Side-chain substitutions in an antibody against a DUF4031 protein

The target was a DUF4031 domain-containing protein from a Gemmatimonadota bacterium, and the site was a mostly helical surface with both hydrophobic and charged side chains.

Target sequence: MCFALDGGVWLHRHRLRGEPMVHLVSADRDRLLALGRELGLRPEWLQYKPLKDPRTGQRVPAWHWDLWGEKLSLVG

Starting antibody Fv: VH: QVQLVESGGGVVQPGRSLRLSCAASGFTFDPSAMHWVRQTTGKGLEWVAIILNLLGKRYYADSVKGRLTISRDNSKNTLYLQMNSLRVEDTALYYCARREYTEDNDSLALAIWGQGTMVTVSS VL: DIQMTQSPSTLSASVGDRVTITCRASQSISSALAWYQQKPGKAPNLLIYKASTLQSGVPSRFSGSGSGTEFTLTISSLQPDDFATYYCQQYYNLFTFGQGTRVEIK

Backbone model:
């Protein structure tokens, strides 16, 4: 979480209706867009969701990709 | 625009090492994921490895794990394949390749290829 | 590990023929399937991605279909430039090529 808030990229793995899915999360939008180009993601799929900074309690602008299917083999 | 040119191939004895290079050129080069793919007459095309730049991940075909290492130097726009403990079955034409970046293409298919560099492992 | 099997291995055809090449995956790959054409002494050339989407600059006589485990490349009317080897490739879980299909002059 804090790594993402500081401009790193955080992988959050979970399942939706039994299907594996990964969020790639960062406060650095440009970095996520560059990763999207690398993984074959369209820019319009990038989602905005502010994150709560556990250090301050404040919400910080952040973005994420939802990765499914063929994108999952490259993240891990 | 983007061109890929492989080099470093040659004839080597089994058990030896060799390093292949892939020079990328063009006005629109980006740090996209890069691949090595090899080809033999008997087996056709075989995917070898991928390196993801921004995620820092590398993946390999099972046939080459532990012997071949993919790496890149973005300051030189160059991809590498370090080949150790070479075997006769590593004899192949080695290509570097990448996907085409356009905002409309969301596939991992390989649109941009080099010409290949030949590696022959022979006693 | 996902295995890709092409059929036939070799195909003899005449100019003007309709040509069909099949590719089977050992497990579902959804539509994460590409087709490549390769001529002797040349690098592979991407024809189709996402099973059915034509790469820019590829003639419309090429088409792809299928999803899941069974995929087909079709050339509606074979031209002299189309005598080549064709490969399918899955990119659903890492990457695997089929063994290739060589299309020869009859």
């Amino acid at each position: 979480m804090c790594f993402a808030l500081d401009g790193g990229v955080w992988l959050h793995r979970h399942r939706l209706r039994g299907e594996p899915m990964v969020h790639l999360v960062s406060a650095d939008r440009d970095r996520l867009l560059a990763l999207g180009r690398e993984l074959g993601l369209r820019p319009e799929w990038l989602q905005y969701k502010p994150l709560k900074d556990p250090r301050t309690g404040q919400r910080v602008p952040a973005w994420h990709w939802d990765l499914w299917g063929e994108k999952l083999s490259l993240v891990g | 625009q983007v061109q890929l040119v492989e080099s470093g191939g040659g004839v080597v004895q089994p058990g030896r090492s060799l390093r292949l290079s892939c020079a990328a050129s063009g006005f629109t080069f980006d740090p996209s994921a890069m691949h090595w793919v090899r080809q033999t007459t008997g087996k056709g095309l075989e995917w070898v490895a991928i390196i993801l730049n921004l995620l820092g991940k590398r993946y390999y075909a099972d046939s080459v794990k532990g012997r071949l290492t993919i790496s890149r130097d973005n300051s030189k726009n160059t991809l590498y394949l370090q080949m150790n403990s070479l075997r006769v079955e590593d004899t192949a034409l080695y290509y570097c390749a990448r996907r085409e970046y356009t905002e409309d293409n969301d596939s991992l298919a390989l649109a941009i290829w080099g010409q290949g560099t030949m590696v022959t492992v022979s006693s | 590990d996902i295995q890709m099997t092409q059929s036939p291995s070799t195909l003899s055809a005449s100019v003007g023929d309709r040509v069909t090449i099949t590719c089977r995956a050992s497990q579902s790959i959804s539509s994460a399937l590409a087709w490549y054409q390769q001529k002797p002494g040349k690098a592979p050339n991407l024809l189709i991605y996402k099973a059915s989407t034509l790469q820019s600059g590829v003639p419309s006589r090429f088409s792809g279909s299928g999803s899941g485990t069974e995929f087909t490349l079709t050339i509606s009317s074979l031209q002299p430039d189309d005598f080549a080897t064709y490969y399918c490739q899955q990119y659903y879980n890492l990457f695997t090529f089929g063994q290739g299909t060589r299309v020869e002059i009859k």

The site lay mainly along target Ala34 to Trp45 and Gly69 to Gly76. Antibody residues are marked VH or VL and numbered sequentially along each chain; all others belong to the target. Structures and outcomes alike were computed rather than measured, with each substitution judged by how a structure prediction model rated the interface. Every design was built on and compared with the best so far, called the reference.

Given tyrosine in place of VH Phe29, the model expected improved binding. Neither ring at this CDR-H1 position made lasting contact with the target, so the contacts did not explain the gain. The added hydroxyl may have influenced how the loop sat. This design became the reference.

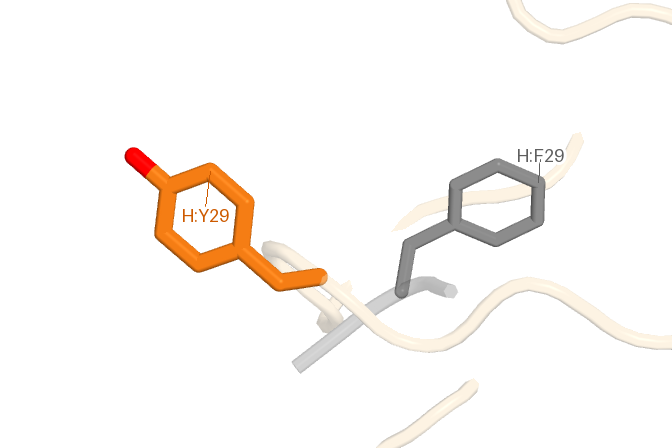
Tyrosine (orange) in place of VH Phe29 (gray), with the old antibody laid onto the new pose and no target residue (blue in close-ups) near enough to draw. Dashes in these pictures mark polar contacts in a single prediction; the description keeps to bonds found in a majority of the models.

Arginine in place of VL Tyr92 probably impaired binding, according to the model. The CDR-L3 tyrosine lay against target Gly69 and Glu70, whereas arginine kept only Gly69. Its positive charge produced no salt bridge with the glutamate, so useful ring packing was apparently given up for nothing. Tyrosine stayed.

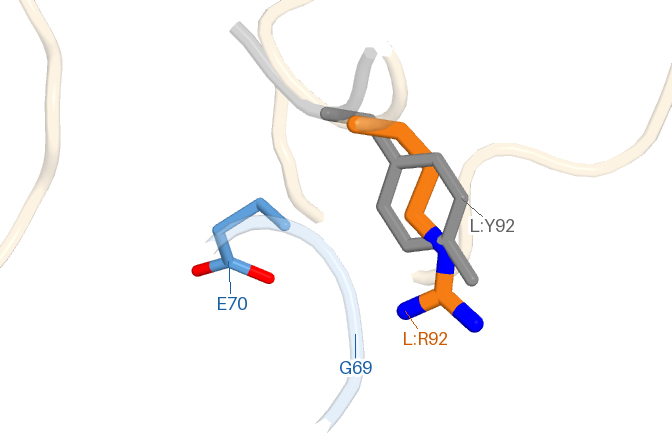
Arginine in place of VL Tyr92, with target Gly69 and Glu70.

Aspartate in place of VL Tyr91 was assessed, and the predicted verdict was a loss. Both residues only grazed target Glu70 from CDR-L3. Putting an acid near another acid may have hurt, as may removing the ring, and the substitution was dropped.

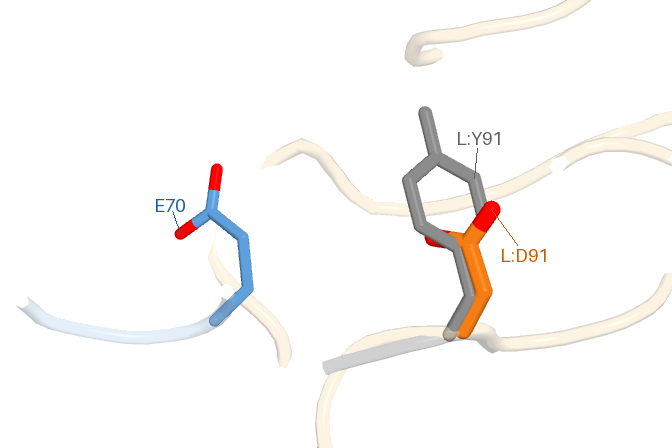
Aspartate in place of VL Tyr91, with target Glu70.

With arginine in place of VH Tyr101, predicted binding fell sharply. The CDR-H3 tyrosine had rested against target Arg37, and an aromatic face is a good partner for arginine's flat, charged end. A second arginine would plausibly repel it instead, although the model could not place this design reliably enough to show new contacts. The reference stood.

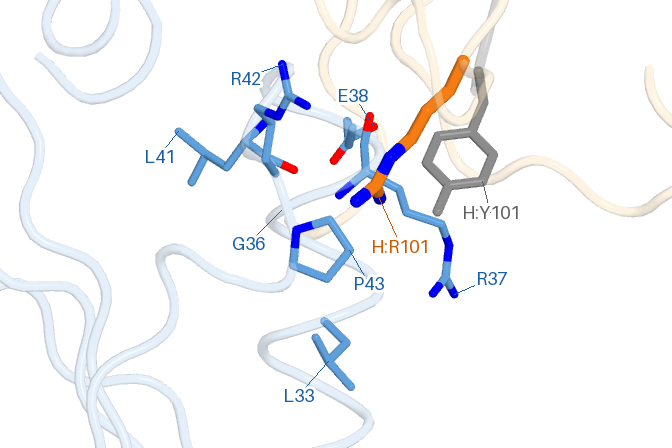
Arginine in place of VH Tyr101, laid onto the earlier pose, with target Arg37 and neighbours including Glu38 and Pro43.

Given valine in place of VL Leu94, the model expected essentially unaltered binding. This CDR-L3 position kept its backbone hydrogen bond to target Ser73. A main-chain bond can survive a change of side chain, which probably explained the tolerance. Leucine was retained.

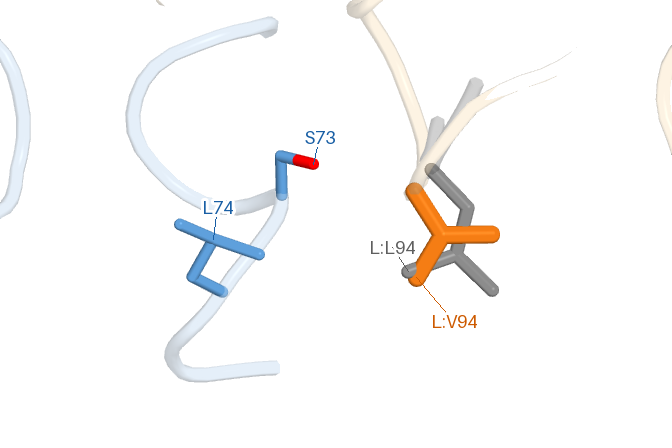
Valine in place of VL Leu94, with target Ser73 and Leu74.

Valine in place of VH Ile50 probably made little difference to binding, as modelled. One carbon shorter, the CDR-H2 residue now only brushed target Leu74, and VH Leu55 lost its contact with target Leu39. Both contacts therefore seemed dispensable, but with nothing gained, isoleucine stayed.

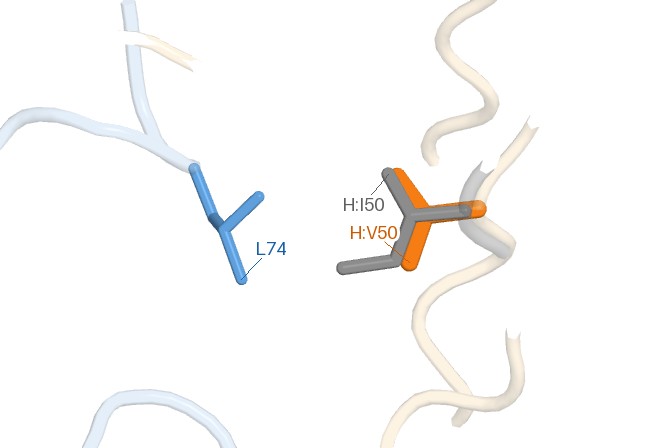
Valine in place of VH Ile50, with target Leu74.

For glycine in place of VH Tyr59, the computed verdict was a loss. The CDR-H2 tyrosine had both leaned on target Leu74 and hydrogen-bonded to its backbone, and glycine did neither. VH Ile50 also came away from Leu74, and VH Leu108 from target Leu39. New packing between VL Tyr91 and target Glu70 apparently could not make up for this, and tyrosine was kept.

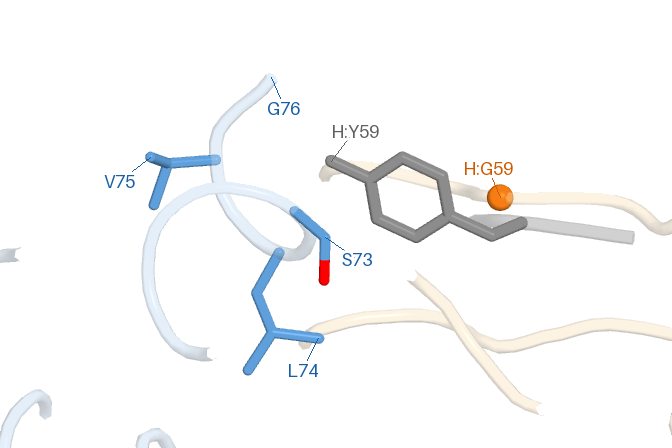
Glycine in place of VH Tyr59, with target Ser73 through Gly76.

With glycine in place of VH Leu108, modelled binding fell steeply. This CDR-H3 leucine had spanned target Leu39 and Leu74, joining the two stretches of the site in a hydrophobic cluster. The glycine design gave no trustworthy arrangement of the complex and was discarded. A cavity and a floppier loop were both plausible causes.

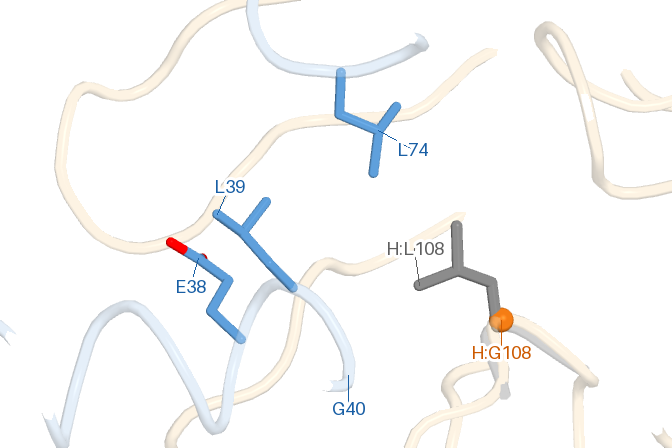
Glycine in place of VH Leu108, laid onto the earlier pose, with target Glu38, Leu39, Gly40 and Leu74.

Given lysine in place of VL Tyr91, the model expected diminished binding. Lysine lay along target Glu70 and formed a salt bridge with it, where tyrosine had hardly reached. VH Leu108 also gained packing and a backbone hydrogen bond there, and the VH Leu55 backbone bonded to target Glu38. However, VL Ala32 and VL Tyr92 lost their packing against Glu70. Since both an acid and a base did worse at this position, the ring itself, or simply the absence of charge, probably mattered more than a salt bridge. Tyrosine remained.

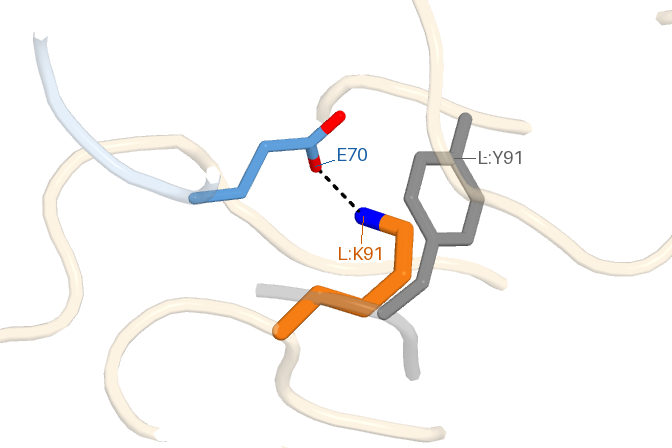
Lysine in place of VL Tyr91, with target Glu70.

Serine in place of VH Ala33 probably weakened binding, by the model's estimate. Either CDR-H1 residue made only glancing contact with target Glu38, so the contacts left the loss unexplained. Alanine was kept.

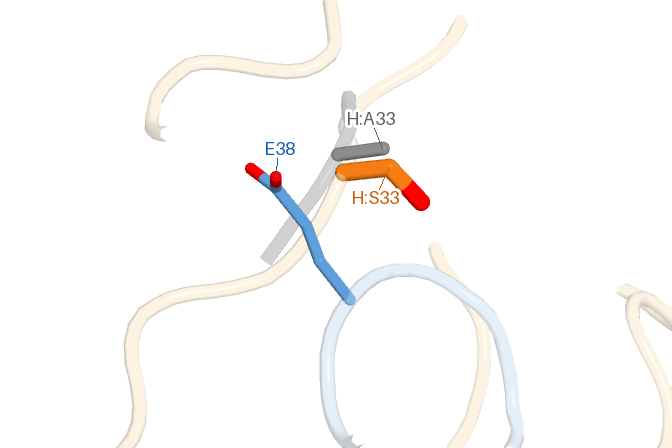
Serine in place of VH Ala33, with target Glu38.

Glutamate in place of VH Asn53 was assessed, and the predicted verdict was a large gain. The CDR-H2 position kept its backbone hydrogen bond to target Glu38, while its surroundings changed. VH Leu55 added its own backbone bond to Glu38 and met target Val75, and VH Pro31 settled against target Arg37. In exchange, VH Ile50 left target Leu74, and VH Leu55 and VH Leu108 left target Leu39. The benefit thus seemed indirect, perhaps from better seating of the loops or a favorable charge in the wider neighbourhood of Arg37. This design, which also carried VH Tyr29, became the reference.

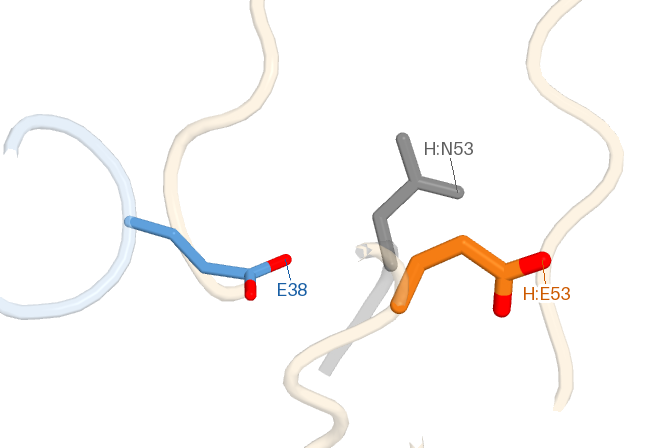
Glutamate in place of VH Asn53, with target Glu38.

With tryptophan in place of VH Tyr59, predicted binding stayed about level. Tryptophan preserved both the packing against target Leu74 and the hydrogen bond to its backbone, while at target Gly76 packing replaced a hydrogen bond. Taken with the glycine result, this suggested that either large ring with a hydrogen-bond donor would serve. The reference kept tyrosine.

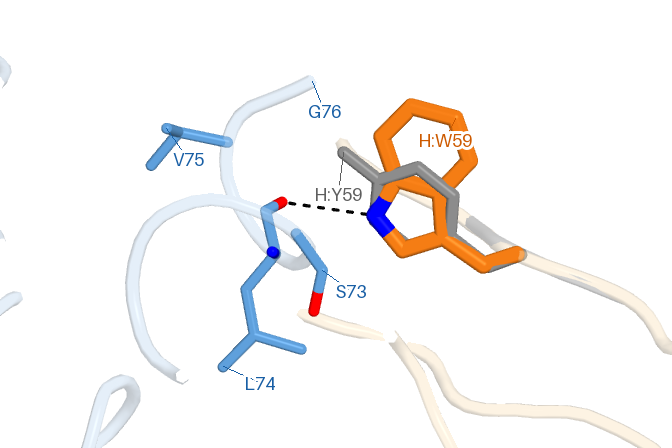
Tryptophan in place of VH Tyr59, with target Ser73 through Gly76.

Given tyrosine in place of VH Asp106, the model expected much the same binding. The CDR-H3 aspartate had formed a salt bridge with target Arg42 and touched Trp45. Tyrosine instead lay across target Gly40, Leu41 and Arg42, keeping the backbone bond to Lys71. Nearby, VH Tyr101, VH Glu103 and VH Asp104 lost their respective contacts with target Arg37, Pro43 and Arg42, while the backbones of VH Ala33 and VH Leu108 gained bonds to target Glu38 and Glu70. The changes apparently cancelled out, and aspartate stayed.

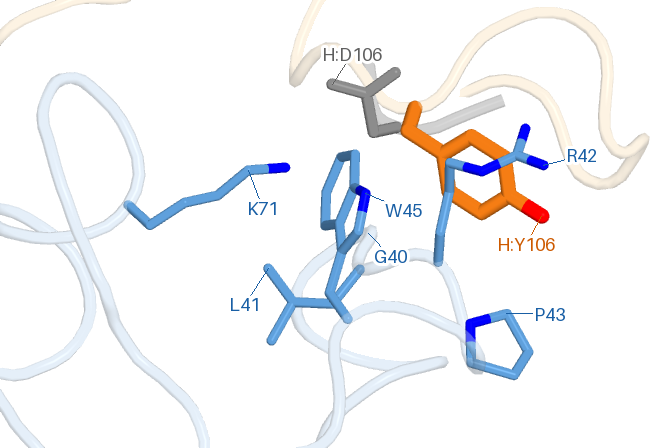
Tyrosine in place of VH Asp106, with target Gly40 through Pro43, Trp45 and Lys71.

Alanine in place of VH Leu54 probably impaired binding, going by the prediction. Alanine still touched target Ala34, Leu35 and Glu38 from CDR-H2 and kept the backbone bond to Glu38, but a methyl group presumably buried less of that helix. Farther off, VH Arg99, VH Glu103 and VH Asp106 lost packing against target Gly40, Pro43 and Arg42 respectively, although VH Glu103 gained a backbone bond to Arg42. Leucine was retained.

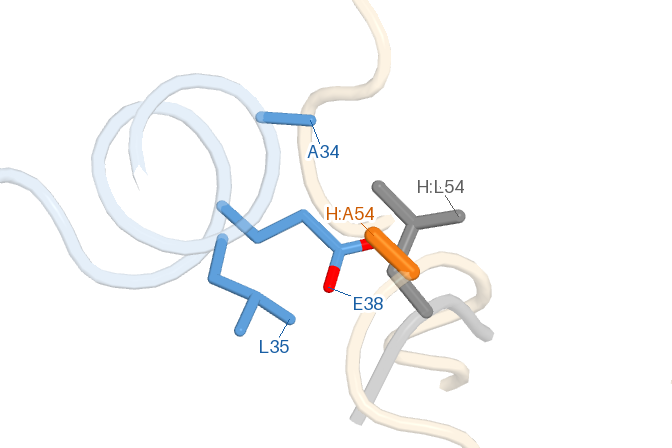
Alanine in place of VH Leu54, with target Ala34, Leu35 and Glu38.

For lysine in place of VH Glu53, the computed verdict was a loss. The backbone bond to target Glu38 survived, but the earlier rearrangement largely reversed. VH Pro31 left target Arg37, VH Leu55 traded its Glu38 bond and Val75 contact for target Leu39, and VH Ile50 returned to target Leu74. Asparagine, glutamate and lysine all made the same backbone bond, so glutamate's advantage likely came from its charge or the arrangement that accompanied it. Glutamate stayed.

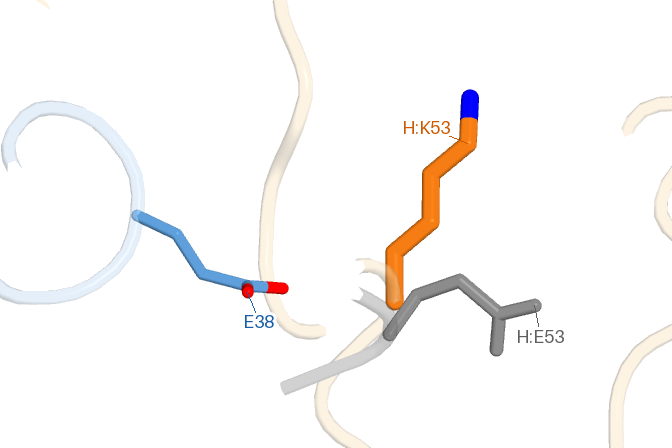
Lysine in place of VH Glu53, with target Glu38.

With tyrosine in place of VL Phe95, modelled binding held roughly level. The more polar CDR-L3 ring only skimmed target Leu74, where phenylalanine had sat against it, and VL Leu94 lost its packing with target Ser73. These contacts seemed to contribute little, and the reference was unchanged.

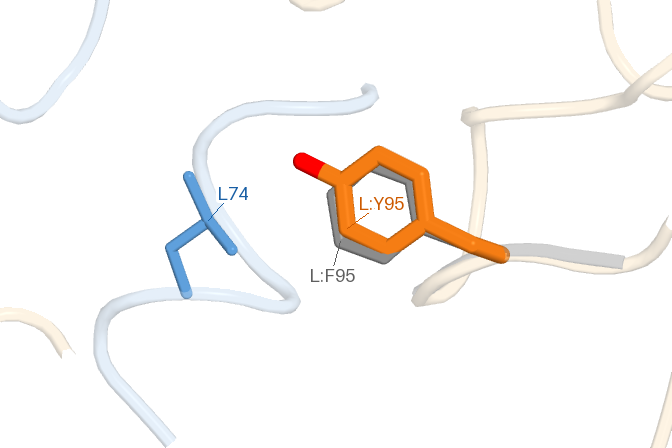
Tyrosine in place of VL Phe95, with target Leu74.

The best design overall carried tyrosine in place of VH Phe29 and glutamate in place of VH Asn53. It was predicted to bind far better than the starting antibody, and its interface was modelled with confidence.

Final antibody Fv: VH: QVQLVESGGGVVQPGRSLRLSCAASGFTYDPSAMHWVRQTTGKGLEWVAIILELLGKRYYADSVKGRLTISRDNSKNTLYLQMNSLRVEDTALYYCARREYTEDNDSLALAIWGQGTMVTVSS VL: DIQMTQSPSTLSASVGDRVTITCRASQSISSALAWYQQKPGKAPNLLIYKASTLQSGVPSRFSGSGSGTEFTLTISSLQPDDFATYYCQQYYNLFTFGQGTRVEIK

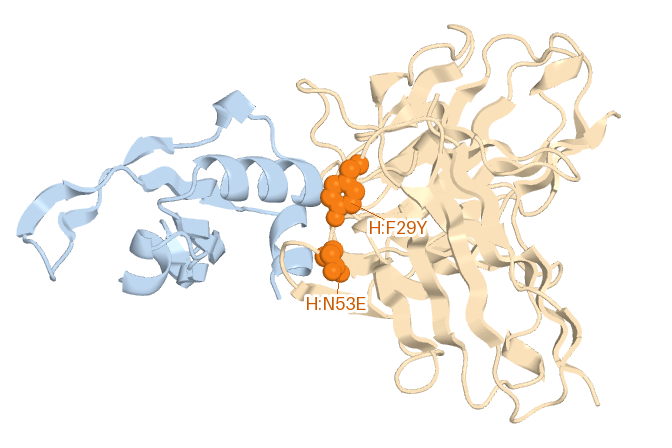
The whole final complex, with the target pale blue, the antibody pale orange and the side chains that differ from the start as orange spheres.

For this target, the predictions favored substantial hydrophobic side chains on the helices: VH Leu108 against target Leu74, and VH Leu54 against target Ala34 and Leu35. They also favored aromatic rings, with tyrosine or tryptophan at VH position 59 beside target Leu74, VH Tyr101 against target Arg37, and VL Tyr91 and VL Tyr92 around target Glu70. The backbone of VH positions 53 to 55 held target Glu38, and glutamate was the best residue tried at VH position 53. In CDR-H1, VH Tyr29 was preferred for no visible reason, while VH Asp30 formed a salt bridge with Arg37 in the final complex.

The predictions tolerated conservative substitutions at VH Ile50, VL Leu94 and VL Phe95, and even tyrosine at VH Asp106. They argued against stripping the bulk from VH Leu54, VH Tyr59 or especially VH Leu108, and against serine at VH position 33 or lysine at VH position 53. Every exchange of an interface tyrosine for a charged residue was also disfavored, even when the new charge complemented the target's.